# Nanobody Variants Against an HTH merR-Type Domain-Containing Protein

The target is an HTH merR-type domain-containing protein: MYIGEVAKKTGLSIKAIRLYEERGLITLPPRKGRYRYYNASHVEILNLIKEAKSLGSTLSQLEAVIVYDNGEVDWPKIESFLIKLKCQLTQQTEILKERIGKVDACLSAINSCPTMLDSAPKGRE

The starting nanobody, numbered sequentially along its chain, is: QLQLVESGGGLVQAGGSMRLSCAASRNIASDAMGWHRQAPGKQRELVAKIKDGYIAYADSVKGRFTISRDNTKNTVYLQMNSLKVEDTAVYYCAAFSFSYMQAYWGQGTQVTVSS

Co-folded model of the target and the binder:
């Protein structure tokens, strides 16, 4: 498929696709006539790049992770990176759960605040 | 978009062998394919996966199970040898499409290993 169809399928700009090719994130496509001809593997890796960036990865991180040996992408290295990304997101989730718990404790303290009967200082319900 | 149908499950004696098949409704040559299993009261776990030339196994099945793919038949296989009672589970075929960034699951097939 030509670069126009690749941009359509991935939602990436032509500039982004060419930048990622220049940075070695996708393999150099063969030519079909005078134009570059991209295959399904190019689209898959471009979709992976787009998704990983939306999850907080930087282009520099992906350049270190998406590497090729004999034209084949190093899937073990991508897997290791995604495991680390999952771990980081899981840790962020635990931090947010802890913060929600603190808000819940504050709400409980407010809800257990006594009526103004007898000026109770301990927040009884 | 993608339907997966597992077959080949059933009852087998410990030490026996069984081959699971997963038929896909379209070409799967570019998908990441895998087998997962869920034993009663346990969480679902990855058993084996294949993407292009990359194959990986759970430690508990290494050397006993082999994943393979026949792209001409749109089928993924799991050869299970030296089966143990602890291999008893529902086995699920899974696919991941990088074109749609989406996972697909089969309905599962029961494997029961008796002592």
């Amino acid at each position: 498929m030509y670069i126009g169809e690749v941009a359509k399928k991935t939602g990436l700009s032509i500039k982004a696709i060419r930048l990622y090719e220049e940075r070695g994130l996708i393999t150099l496509p063969p030519r079909k006539g005078r134009y570059r001809y991209y295959n399904a593997s190019h689209v898959e890796i471009l979709n992976l790049i787009k998704e990983a960036k939306s999850l907080g990865s930087t282009l520099s991180q992906l350049e270190a992770v998406i590497v090729y040996d004999n034209g084949e992408v190093d899937w073990p290295k991508i897997e290791s990176f995604l495991i680390k990304l999952k771990c980081q997101l899981t840790q962020q989730t635990e931090i947010l759960k802890e913060r929600i718990g603190k808000v819940d404790a504050c709400l409980s303290a407010i809800n257990s605040c006594p009526t103004m009967l007898d000026s109770a200082p301990k927040g009884r319900e | 978009q993608l339907q997966l149908v597992e077959s080949g499950g059933g009852l087998v004696q410990a030490g026996g062998s069984m081959r699971l098949s997963c038929a896909a409704s379209r070409n799967i040559a570019s998908d990441a394919m895998g087998w997962h299993r869920q034993a009663p009261g346990k969480q679902r776990e990855l058993v084996a996966k294949i993407k292009d030339g990359y194959i990986a196994y759970a430690d508990s099945v290494k050397g006993r199970f082999t994943i393979s793919r026949d792209n001409t038949k749109n089928t993924v296989y799991l050869q299970m040898n030296s089966l143990k009672v602890e291999d008893t589970a529902v086995y699920y075929c899974a696919a991941f499409s990088f074109s749609y960034m989406q996972a697909y699951w089969g309905q599962g097939t029961q494997v029961t290993v008796s002592s």

All structures and binding outcomes here are computed rather than measured.

## CDR3 beside target E51

Problem: Binder M101 rests against target N47 and E51. What does M101W do?

Solution: The change is predicted to be tolerated, ranking about the same, and the starting nanobody remains the parent sequence. W101 touches target L48 and E51, suggesting that another large, mostly nonpolar side chain can cover this patch.

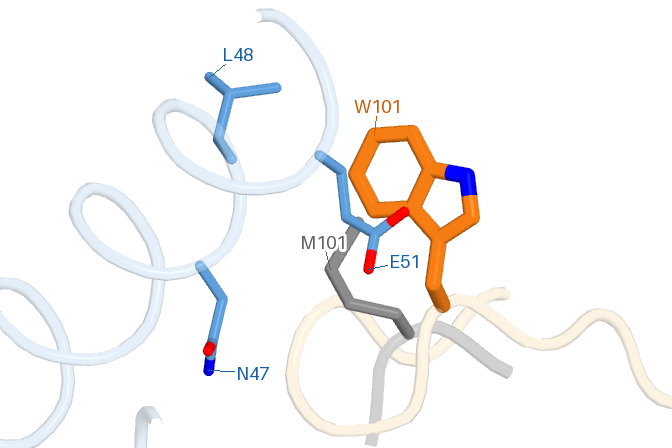
M101W is shown with target N47, L48 and E51, with the old side chain gray, the new one orange and target residues blue. Throughout, dashed lines are the polar contacts of just the one model drawn; the text goes by what most predictions agree on, which may be fewer bonds.

## CDR2 facing target E44, E72 and W75

Problem: Binder G53 has no steady contact with the target. How does G53S fare?

Solution: This design ranks better and becomes the parent sequence. S53 hydrogen-bonds to target E72 through both backbone and side chain, which probably outweighs a lost hydrogen bond between binder S30 and target E44.

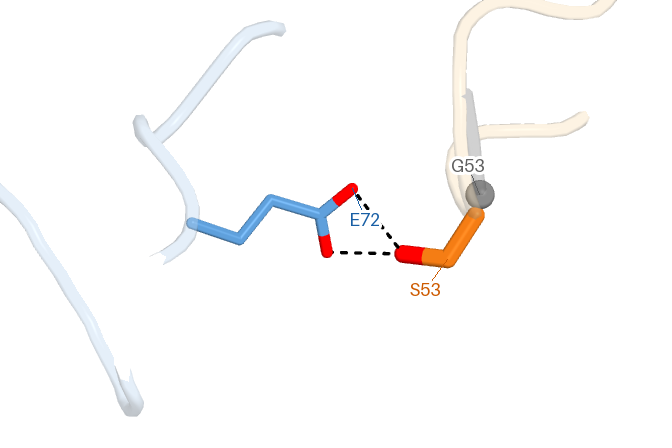
G53S is shown beside target E72.

Problem: Binder K51 forms a salt bridge with target E44 and lies against target W75. What follows from K51I?

Solution: The design is expected to be a far weaker binder. It cannot be placed reliably on the target, plausibly because isoleucine has no charge to pair with E44.

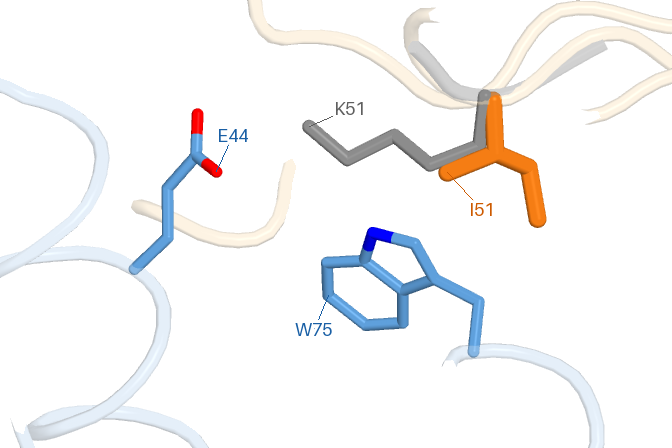
K51I is overlaid on the parent pose with target E44 and W75.

## CDR3 around target N47

Problem: Binder F98 presses against target E44 and W75, and its backbone hydrogen-bonds to target N47. How does F98T compare?

Solution: It ranks far worse, and no dependable binding arrangement emerges. Threonine is probably too small to fill the space that the aromatic ring occupies.

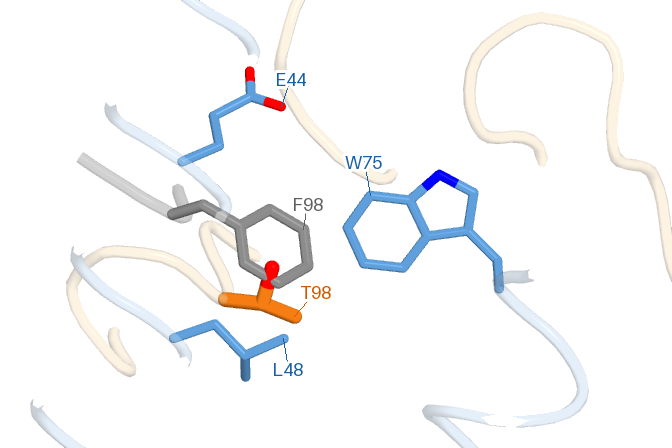
F98T is overlaid on the parent pose with target E44, L48 and W75.

Problem: In the current parent sequence, M101 touches target N47, L48 and E51. What does M101N do?

Solution: This change is expected to hurt. The binder's placement becomes uncertain, and comparison with methionine and tryptophan suggests that short, polar asparagine offers too little nonpolar surface.

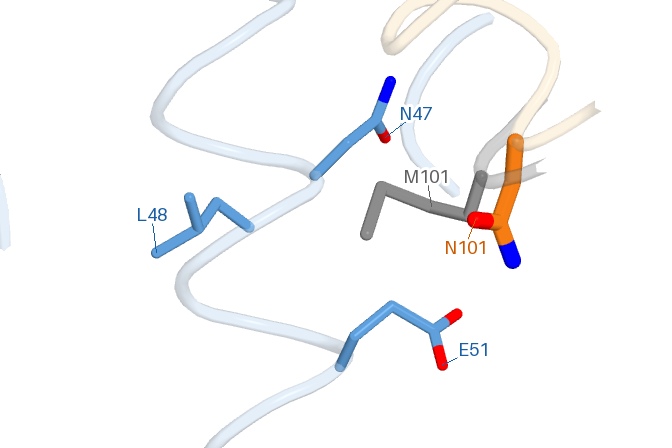
M101N appears with target N47, L48 and E51.

## CDR1 near target E44

Problem: Binder S30 now only grazes target E44. What is the effect of S30R?

Solution: The change is predicted to be advantageous and joins G53S in the parent sequence. R30 lies against target A40, S41 and E44 and forms a salt bridge with E44. Arginine likely supplies the reach and positive charge that suit this helix surface.

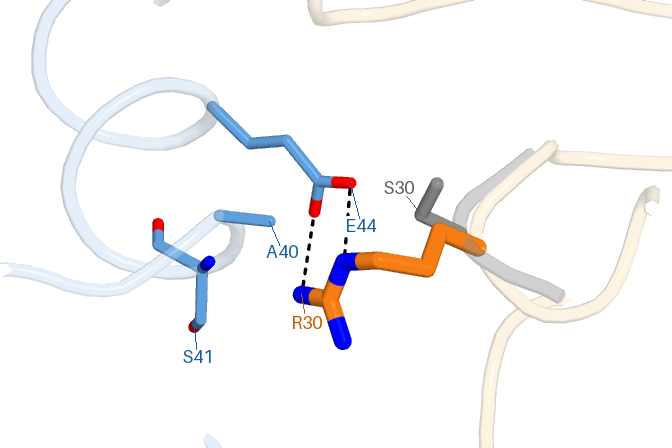
S30R appears with target A40, S41 and E44.

## CDR2 around target W75

Problem: Binder D52 hydrogen-bonds to target W75 and sits near target E72, which is also negative. How does D52K fare?

Solution: The design is predicted to bind far worse. K52 merely brushes E72, the W75 bond disappears, and binder S53 loses its backbone bond to E72. These losses apparently outweigh both the relief of repulsion and a new hydrogen bond from binder R30 to target S41.

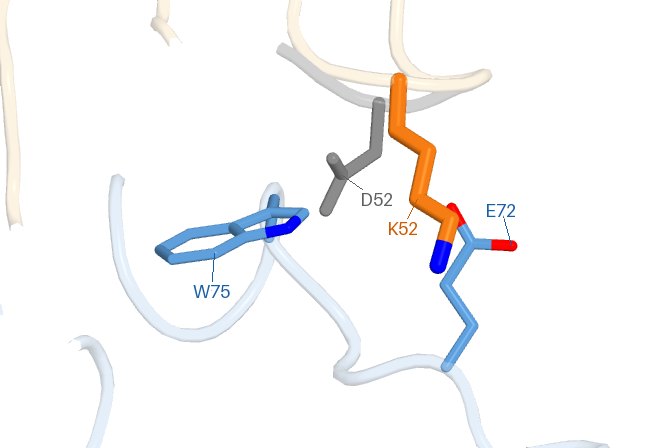
D52K is shown with target E72 and W75.

Problem: Binder Y54 rests on target W75, P76 and E79 and hydrogen-bonds to E79. What happens with Y54D?

Solution: The change is predicted to be very damaging. D54 touches only P76, and binder S53 loses its backbone bond to target E72. Aspartate probably covers too little surface, and its charge may be unwelcome near E79.

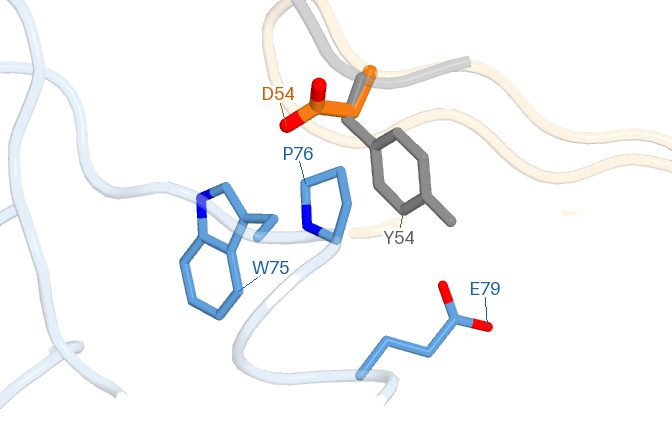
Y54D is shown with target W75, P76 and E79.

Problem: D52G removes the binder side chain that bonds to target W75 and lies near target E72. How does it rank?

Solution: It ranks worse than the parent sequence. G52 makes only glancing contact with E72, which suggests that the lost W75 hydrogen bond is worth more than removing the like charge.

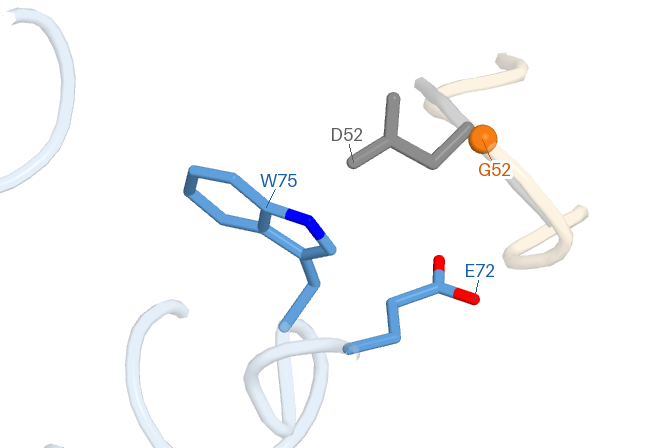
D52G is drawn beside target E72 and W75.

Problem: K51W puts an aromatic side chain where the binder's lysine meets target E44 and W75. What is the result?

Solution: Predicted binding is far worse, and the model settles on no reliable complex. Tryptophan cannot form the salt bridge, and its bulk may also fit poorly.

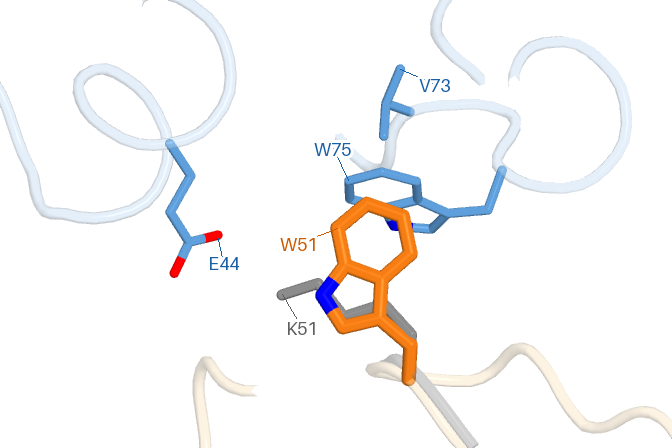
K51W is overlaid on the parent pose with target E44, V73 and W75.

Problem: Y54R introduces a positive charge where the binder's tyrosine touches target W75 and P76 and bonds to target E79. Does it help or hurt?

Solution: It is expected to hurt greatly. R54 still touches W75 and P76 but hydrogen-bonds to the backbone of target V73 instead of E79. Binder D52 loses its W75 bond and binder R30 its packing against target S41 and E44, so the disturbance seems to spread across the interface.

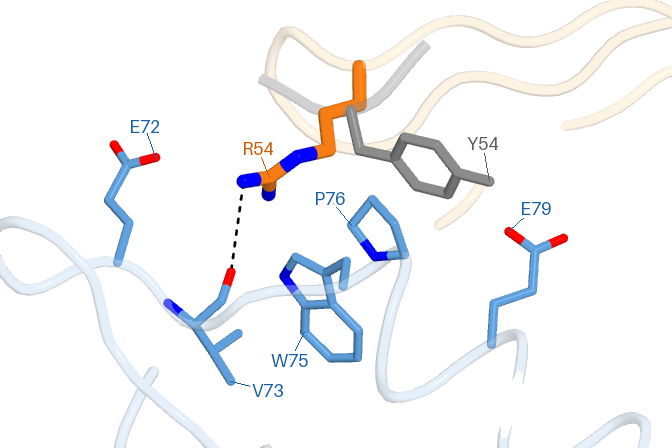
Y54R appears with target E72, V73, W75, P76 and E79.

Problem: Binder K51 pairs with target E44 and leans on target W75. What does the similarly shaped replacement K51M do?

Solution: The design ranks far worse, with no trustworthy placement. Methionine keeps a long, flexible chain, so the missing positive charge is the likeliest cause.

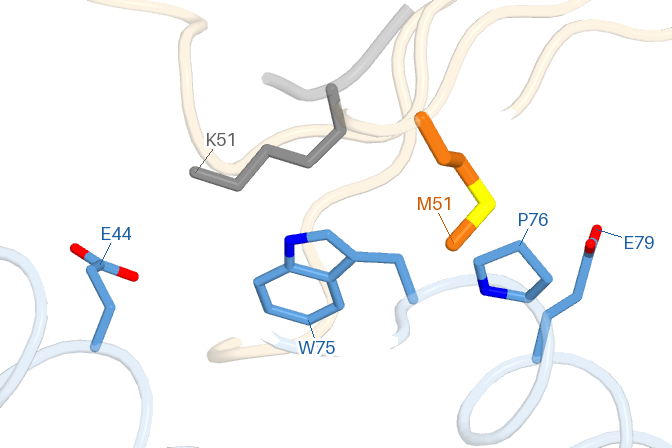
K51M appears with target E44, W75, P76 and E79.

Problem: K51Y brings a ring and a hydroxyl to the binder position that contacts target E44 and W75. How does it compare?

Solution: A far weaker binder is expected. Its contacts cannot be assigned with confidence, but a neutral hydroxyl appears to be no substitute for the salt bridge.

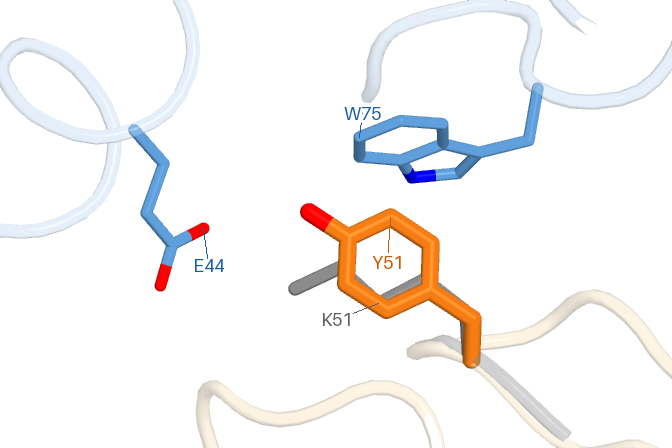
K51Y is overlaid on the parent pose with target E44 and W75.

Problem: K51S places a small polar residue where the binder's lysine reaches target E44 and W75. What follows?

Solution: This change is also predicted to be severely damaging, leaving the binding arrangement unresolved. Serine presumably lacks both the necessary reach and the charge, and the parent sequence keeps K51.

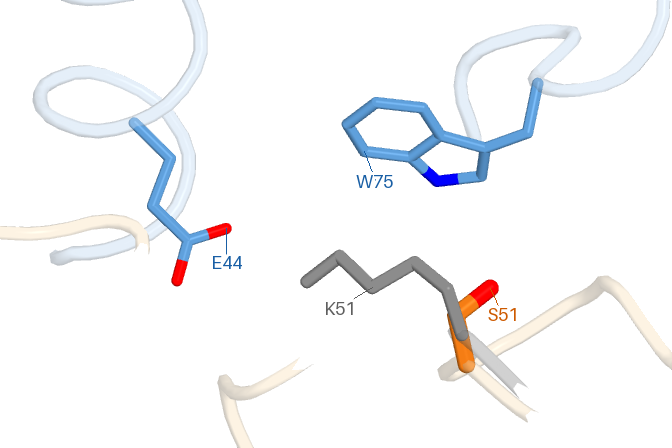
K51S is overlaid on the parent pose with target E44 and W75.

## CDR3 along the target helix bearing N47

Problem: Binder S99 contacts target N47 through a backbone hydrogen bond. What does S99I do?

Solution: The design is predicted to bind better and becomes the parent sequence. I99 keeps the backbone bond and adds side-chain contact with target V43 and E44. Its branched hydrocarbon probably buries helix surface that serine leaves uncovered.

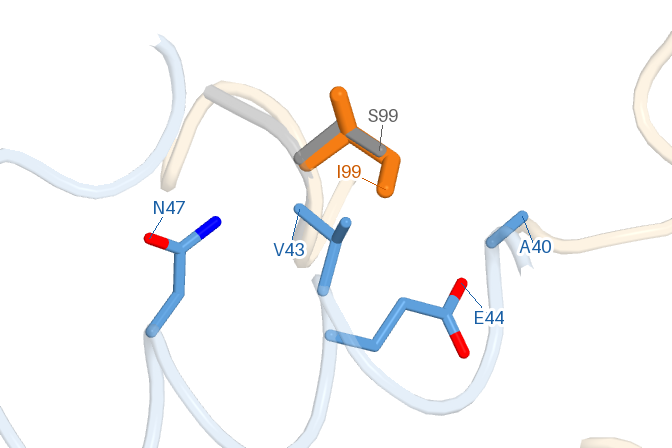
S99I is shown with target A40, V43, E44 and N47.

## CDR2 facing target E72 to E79

Problem: Binder D52 still bonds to target W75 while sitting close to target E72. How does D52S fare?

Solution: It ranks worse. S52 gains a hydrogen bond to E72 but has none to W75, and binder S53 loses its backbone bond to E72. Every replacement tried here gives up the W75 bond, making that the likely shared cost.

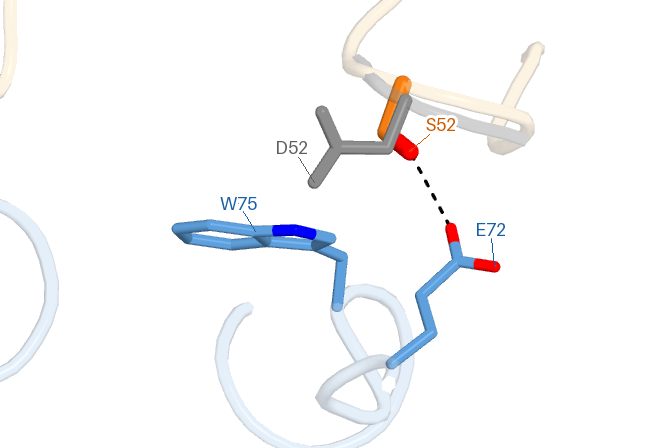
D52S is drawn beside target E72 and W75.

Problem: Binder Y54 lies against target W75 and P76 and hydrogen-bonds to target E79. What is the effect of Y54V?

Solution: The design is predicted to bind far worse. V54 retains only the P76 contact. Like aspartate and arginine, valine fails to combine W75 packing with an E79 hydrogen bond, which is probably tyrosine's advantage.

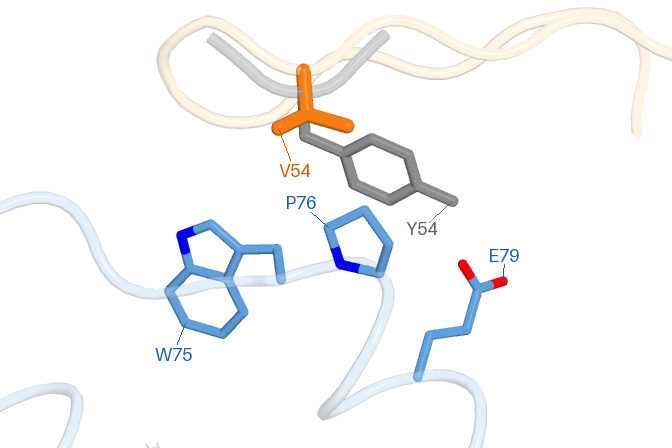
Y54V is drawn with target W75, P76 and E79.

## The whole interface

The best design, S30R+G53S+S99I, ranks far better than the start, and its predicted interface is moderately confident. Its sequence is: QLQLVESGGGLVQAGGSMRLSCAASRNIARDAMGWHRQAPGKQRELVAKIKDSYIAYADSVKGRFTISRDNTKNTVYLQMNSLKVEDTAVYYCAAFSFIYMQAYWGQGTQVTVSS

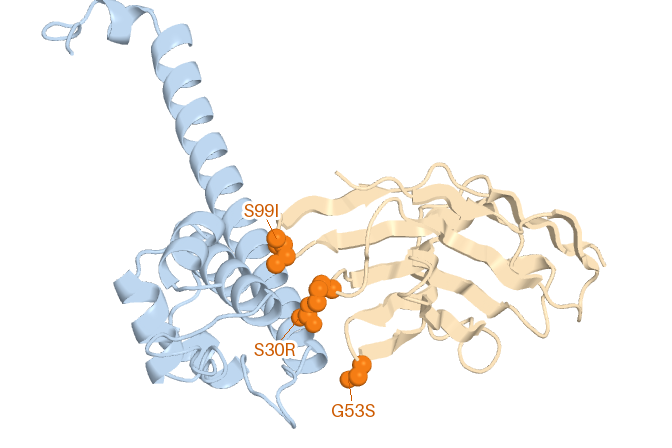
The final complex shows the target in pale blue and the binder in pale orange, with the S30R+G53S+S99I side chains as orange spheres.

The predictions favor a binder that meets this acidic surface with well-placed positive charges: R30 and K51 for target E44, and K49, which is never varied, for target E79. They also favor aromatic rings at binder F98 and Y54 against target W75, with the tyrosine also hydrogen-bonding to E79.

Around these, the preferred binder residues are aspartate at 52 to bond with target W75, serine at 53 to bond with target E72, and isoleucine at 99 to cover target V43. Binder position 101 suits a large, mostly nonpolar side chain such as methionine or tryptophan.

The predictions argue against neutralizing binder K51, removing the rings at 54 or 98, or placing a short polar residue at 101. They also discourage choosing by charge alone, since D52K and Y54R each put a positive residue near a target glutamate, yet both lose existing hydrogen bonds and rank far worse.